Engineer: The target is the ribosome maturation protein SBDS: PCCSQALEVIRQLKESMEIQRAHMRLRLVLPAKEAKRLKEKLKPLLQVVESEDFDEELEMVVLVDPGCFREIDELIRCETKGRGSLEVLNLKDVEEGEEKF

The starting antibody Fv, numbered sequentially along each chain, is: VH: DVQLQESGPSLVKPSQTLSLTCSVTGDSVTRGRWSWIRKFPGNRLEYMGYVDYKGDPYYNPSLKSRISITRDTSKNQYYLDLNSVTTEDTATYYCANLRRQYWGQGTLVTVSA VL: DIVLTQSPATLSVTPGNSVSLSCRASQSIHSSLHWYQQKSHESPRLLIKYADVLLSGIPSRFRGRGRGTRFRLSINSVETEDFGMYFCQQSSSLPYTFGGGTKLEIK

Analyst: All structures here are computed, and every effect on binding is inferred from those models, not measured.

Engineer: How does binding shift, if at all, with heavy R99L?

Analyst: It is predicted to shift downward. In CDR-H3, heavy R99 forms salt bridges with target D53, E57 and E59 and hydrogen bonds to the nearby backbone. Leucine can do neither, and the complex has no reliable modelled arrangement. A greasy side chain seems a poor replacement amid these acids, so the parent sequence stays.

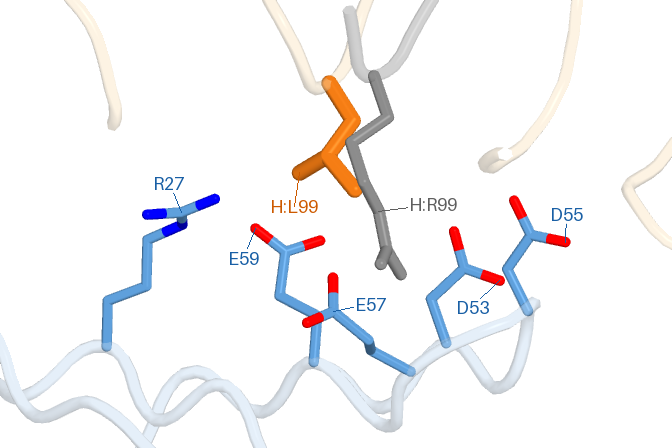
Heavy R99L is shown near target R27, D53, D55, E57 and E59, with the old side chain gray, the new one orange and target residues blue. The close-ups each come from a single predicted structure, whose polar contacts are dashed; the discussion ignores those that don't recur across predictions.

Engineer: Does heavy R31I gain or lose affinity relative to the parent sequence?

Analyst: It loses predicted affinity and is dropped. Heavy R31, in CDR-H1, lies against target E56 and pairs with its charge. With isoleucine, the binder cannot be placed with confidence. Losing that salt bridge may be the cause, though there is no dependable structure to check it against.

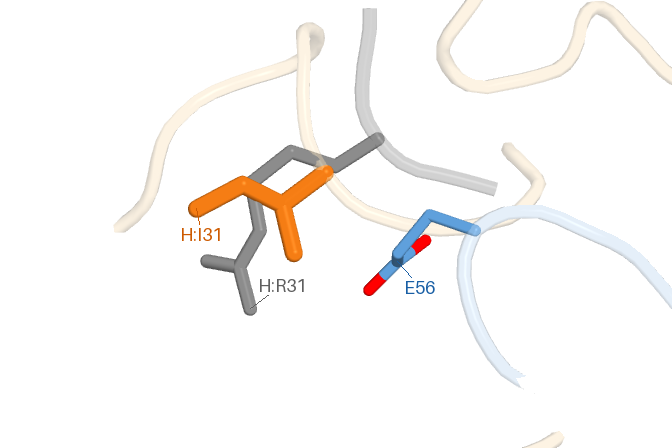
Heavy R31I is shown with target E56.

Engineer: Is complex formation favored or disfavored by light S32I?

Analyst: Favored, in the models. The serine in CDR-L1 only grazes target E50 and S51, whereas isoleucine rests against both and reaches target V61. The larger nonpolar side chain probably fills spare room over these strands. Elsewhere, light Y50 settles against target R27 and light K49 no longer sits near that like charge, although heavy R99 loses its salt bridge to target E57. This design becomes the parent sequence.

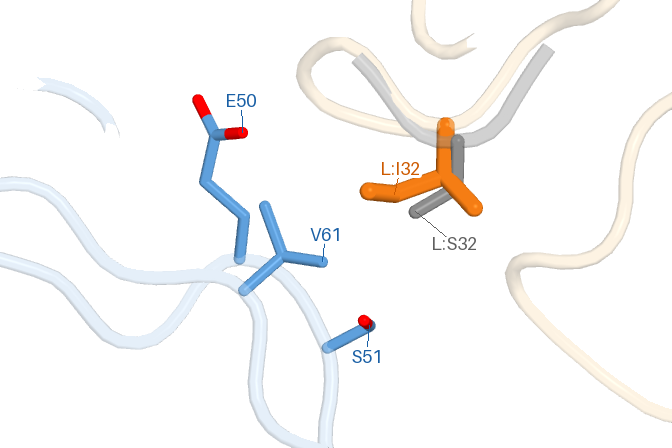
Light S32I is shown with target E50, S51 and V61.

Engineer: On this new parent sequence, is heavy R99L a help, a hindrance or neither?

Analyst: A large predicted hindrance, so it is not kept. Here the arginine sits close to the positive target R27, but still pairs with target D53 and E59. Leucine removes the possible repulsion along with the attractions, and again no trustworthy complex emerges. It appears ill suited to this charged patch in both backgrounds.

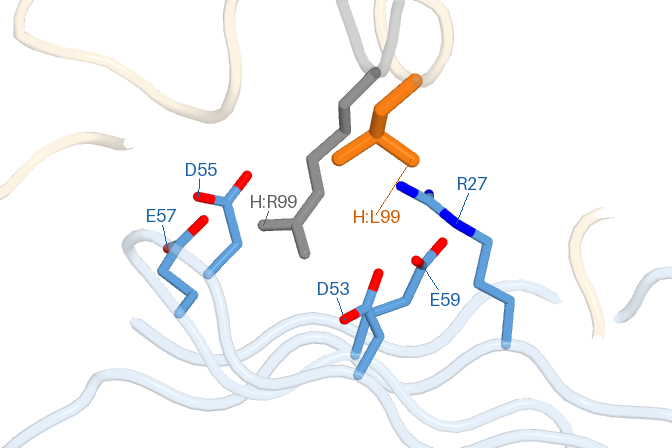
Heavy R99L is shown with target R27, D53, D55, E57 and E59.

Engineer: How does heavy G32Y + light S31Y look for binding?

Analyst: Very poor: predicted binding deteriorates sharply, and the pair is discarded. Heavy G32, in CDR-H1, hydrogen bonds through its backbone to target E56. Light S31, in CDR-L1, hydrogen bonds to target R25 and E50. With tyrosines at both, the models find no convincing fit. The rings may crowd places where small residues approach closely, but either mutation could be responsible.

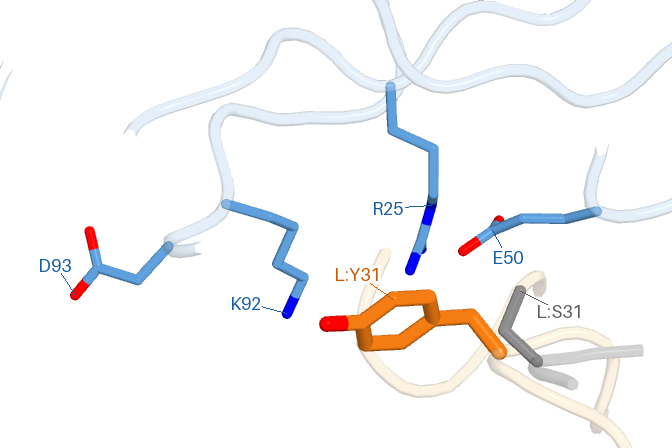
Light S31Y is shown with target R25, E50, K92 and D93.

Engineer: Which way does binding move with light L55V?

Analyst: It hardly moves in the predictions. Neither leucine nor valine at this CDR-L2 position keeps a consistent contact with the target, so shortening the side chain presumably matters little. The parent sequence keeps its leucine.

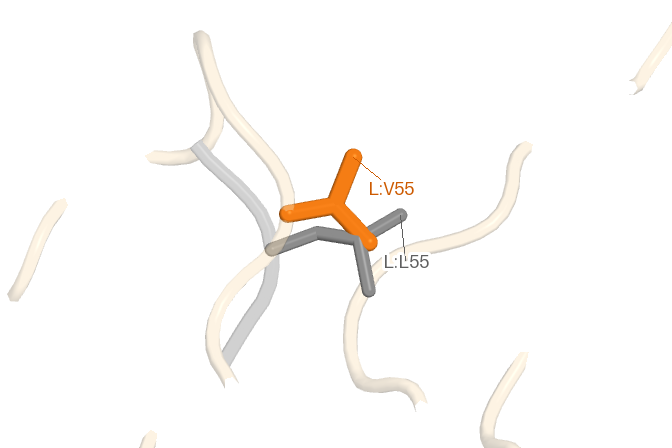
Light L55V is shown, with no target residue near enough to draw.

Engineer: Is affinity gained or lost with light Y50G?

Analyst: A great deal of predicted affinity is lost. This CDR-L2 tyrosine lies against target R27, V61 and L89, hydrogen bonds to target E59, and makes a backbone hydrogen bond with target R25. Glycine removes the whole side chain and leaves the binding arrangement uncertain. The tyrosine probably suits this mixed surface because its ring covers nonpolar residues while its hydroxyl serves a polar one. It stays.

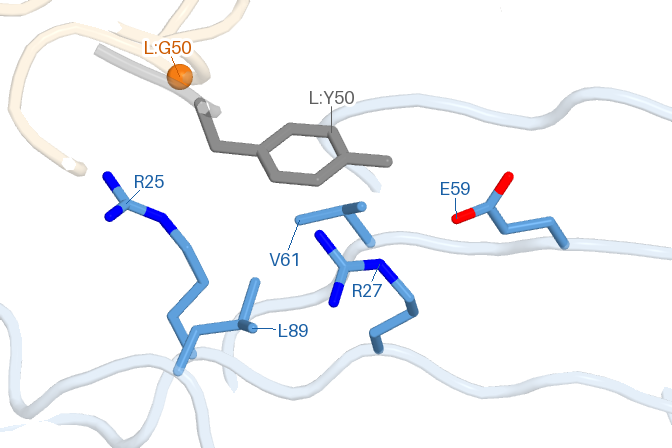
Light Y50G is shown with target R25, R27, E59, V61 and L89.

Engineer: Does heavy D52N favor or disfavor the complex?

Analyst: It is predicted to favor it. The aspartate in CDR-H2 has only marginal contact with target D55, another acid. Asparagine is about the same size, but is neutral and can donate a hydrogen bond, and it now forms one with D55. That likely turns a repulsion into an attraction. The gain comes even though heavy R33 loses backbone hydrogen bonds involving target F54 and D55, and heavy R100 loses its salt bridge to target E56. Heavy D52N joins light S32I in the parent sequence.

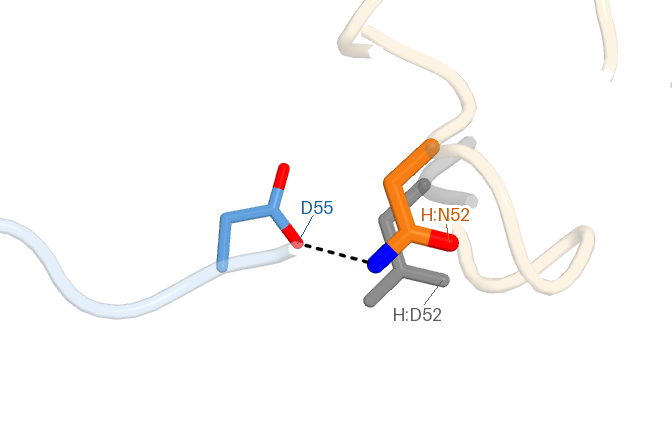
Heavy D52N is shown with target D55.

Engineer: What is the verdict on light V53N: help, hindrance or neither?

Analyst: A hindrance, as computed. The CDR-L2 valine leans on target L89. Asparagine keeps that contact and adds a hydrogen bond to the L89 backbone, but heavy N52 loses its bond to target D55, and light K49 again approaches the like charge of target R27. The new bond may not repay those shifts or the cost of stripping water from an amide beside leucine. Valine is retained.

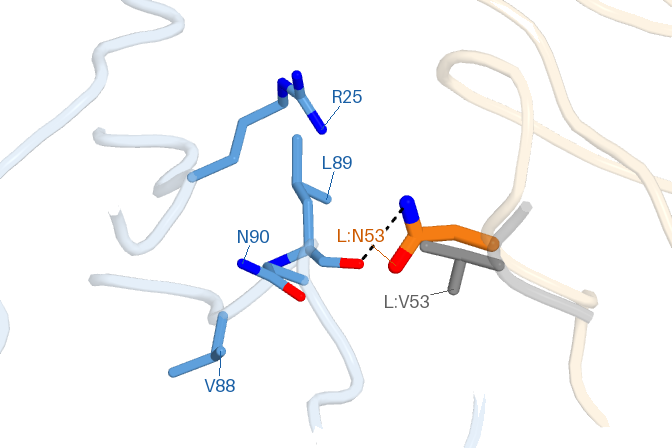
Light V53N is shown with target R25, V88, L89 and N90.

Engineer: How does binding look with heavy R99G + light L94M?

Analyst: Promising: modelled binding improves. Heavy R99 has salt bridges with target E57 and E59 in the parent sequence, but also sits near target R27. Glycine gives up all of this and makes no lasting contact. Light 94, in CDR-L3, has no persistent contact as either leucine or methionine. The visible gain is that heavy N52 now nestles against target D55.

The arginine is therefore dispensable in this design. Glycine might relieve repulsion or free the loop without putting leucine's greasy bulk among charges, but the contacts do not settle it, and neither mutation can be credited alone. Both enter the parent sequence.

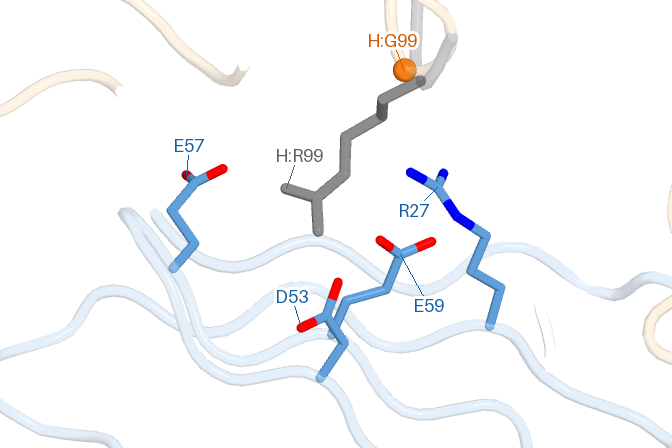
Heavy R99G is shown with target R27, D53, E57 and E59.

Engineer: Does light D52V shift binding at all?

Analyst: The predicted shift is downward, so the aspartate stays. In CDR-L2, it forms a salt bridge with target R25 and a hydrogen bond with target N90. Valine makes neither and merely brushes target L89. Light Y50 also loses its backbone bond with R25, and light K49 nears target R27. Heavy Y53 gains a bond to the backbone of target D55, apparently too little to replace an acid facing a basic residue.

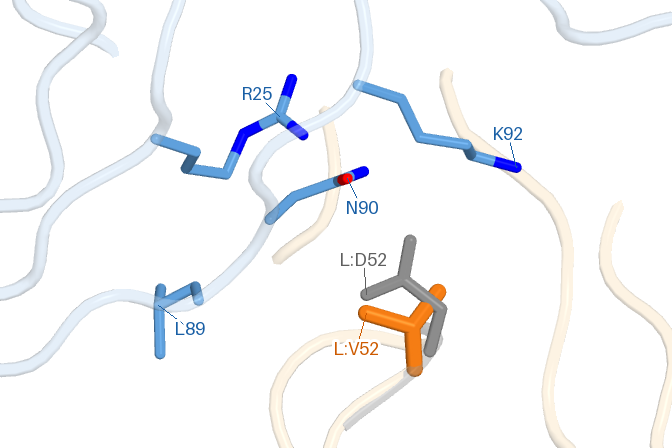
Light D52V is shown with target R25, L89, N90 and K92.

Engineer: Against the parent sequence, does heavy Y53K gain or lose affinity?

Analyst: It loses heavily in the predictions and is set aside. The CDR-H2 tyrosine lies across target D55 and E56. Lysine still touches E56 and forms a salt bridge with target E57, while light R65 gains one with target E99. However, this position's contact with D55 goes, as does the backbone bond from heavy G32 to E56. The broad ring seems to seat this acidic loop better than a flexible positive side chain does.

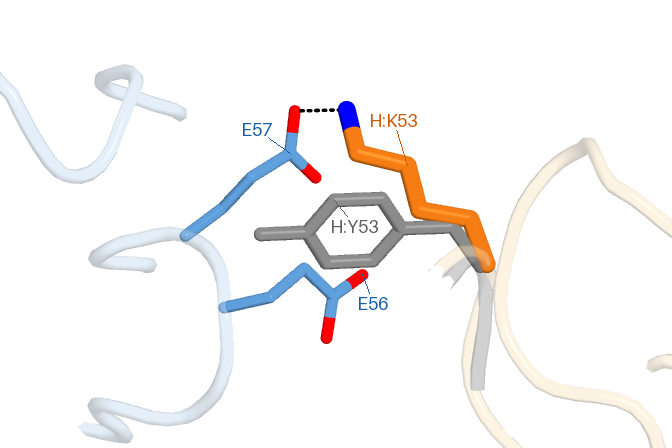
Heavy Y53K is shown with target E56 and E57, the old binder overlaid on the new pose.

Engineer: Is the complex favored or disfavored by light S31R + light Y50L?

Analyst: Strongly disfavored, by prediction. Arginine at light 31 forms salt bridges with target E50 and D93, but trades the serine's side-chain hydrogen bond to target R25 for a backbone one and brings positive charge beside it. Leucine at light 50 still meets target V61 and L89, yet loses the tyrosine's contacts with target R27 and E59. Further salt bridges, from heavy R31 to target E56 and light R67 to target D93, do not rescue the design. Either the repulsion or the missing tyrosine could be to blame, and neither mutation is kept.

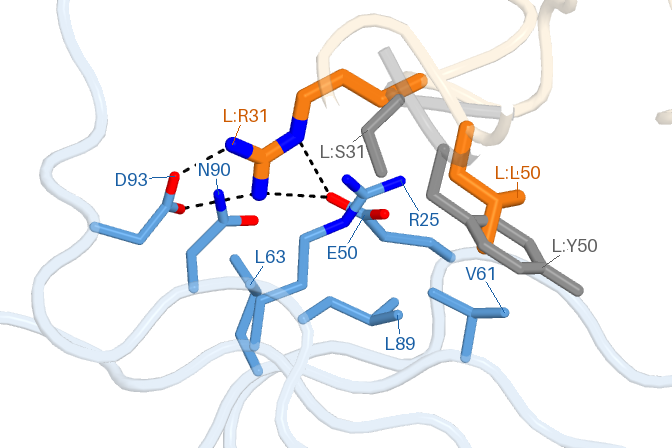
Light S31R + light Y50L is shown with target R25, E50, V61, L63, L89, N90 and D93.

Engineer: Does heavy T30V + light Y96G help, hinder or do neither?

Analyst: It is expected to hinder, and the parent sequence stands. Heavy 30, in CDR-H1, only skims target E56 with either side chain. Light Y96, in CDR-L3, has a faint contact with target D53 that glycine lacks. Heavy N52 sits less snugly against target D55, while heavy Y53 gains a bond to that residue's backbone. These small changes do not clearly explain the result or show which mutation matters.

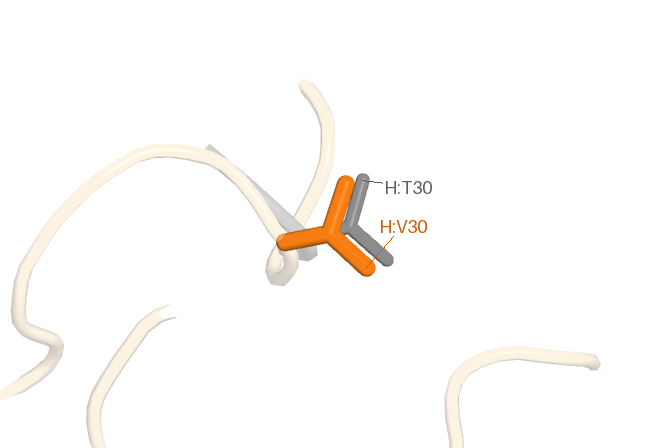
Heavy T30V is shown, with no target residue within drawing range.

Engineer: How does heavy N52R look for binding?

Analyst: Poor, with a steep predicted decline. Asparagine fits against target D55 and hydrogen bonds to it. Arginine, despite its complementary charge, forms no salt bridge and only grazes target F54 and D55. Light Y50 also loses its bond to target R27, and new backbone bonds from heavy Y53 to target D55 and light G66 to target E99 do not compensate. Arginine is probably too long for this spot, so asparagine stays.

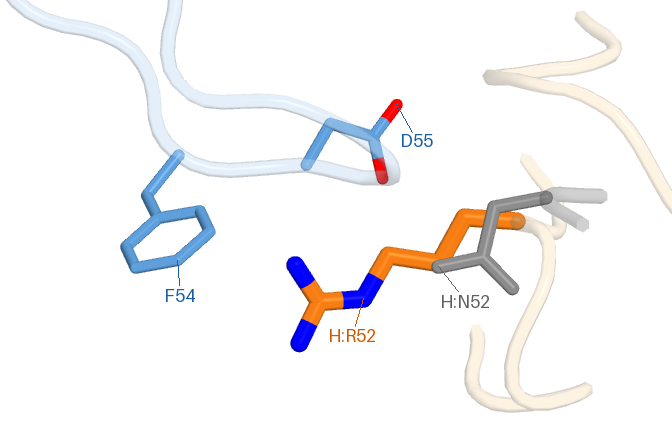
Heavy N52R is shown with target F54 and D55.

Engineer: Which design comes out best overall?

Analyst: The one carrying light S32I + heavy D52N + heavy R99G + light L94M. Its predicted binding is far better than the start's, with moderate confidence in the interface.

Its sequence is: VH: DVQLQESGPSLVKPSQTLSLTCSVTGDSVTRGRWSWIRKFPGNRLEYMGYVNYKGDPYYNPSLKSRISITRDTSKNQYYLDLNSVTTEDTATYYCANLGRQYWGQGTLVTVSA VL: DIVLTQSPATLSVTPGNSVSLSCRASQSIHSILHWYQQKSHESPRLLIKYADVLLSGIPSRFRGRGRGTRFRLSINSVETEDFGMYFCQQSSSMPYTFGGGTKLEIK

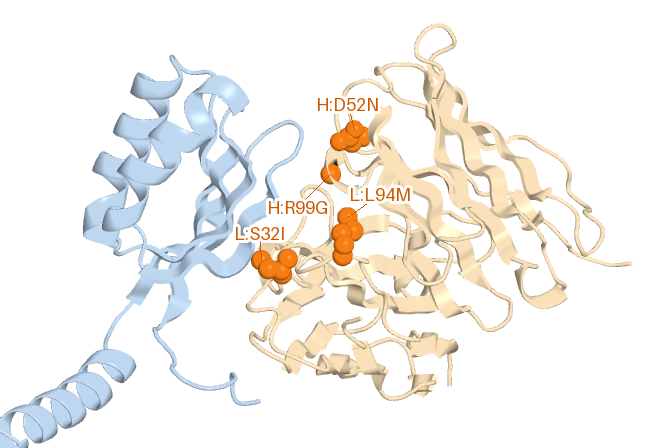
The final complex is shown with the target pale blue, the binder pale orange and side chains that differ from the start as orange spheres.

Engineer: What does this target want from a binder?

Analyst: Along the target's strands, the predictions favor nonpolar contact with matched polar partners. That means isoleucine at light 32 against target S51 and V61, valine at light 53 against target L89, and tyrosine at light 50 spanning target R27, E59, V61 and L89. They also favor an acid at light 52 for target R25 and, less certainly, a small hydrogen-bonding residue at light 31.

At the target's D55 and E56 loop, they favor a compact neutral donor at heavy 52 and a ring at heavy 53, supported by heavy G32 and R33. Light framework residues also take part, with K49 pairing with target E87 and R65, R70 and R72 lying against target F101, though none is varied here.

The models argue against leucine at heavy 99, where glycine is acceptable alongside light M94, and against isoleucine at heavy 31. They also argue against swapping a well-fitted residue for a long positive one merely because target acids are near. Here an added salt bridge or hydrogen bond is often not enough to offset disturbing the existing fit.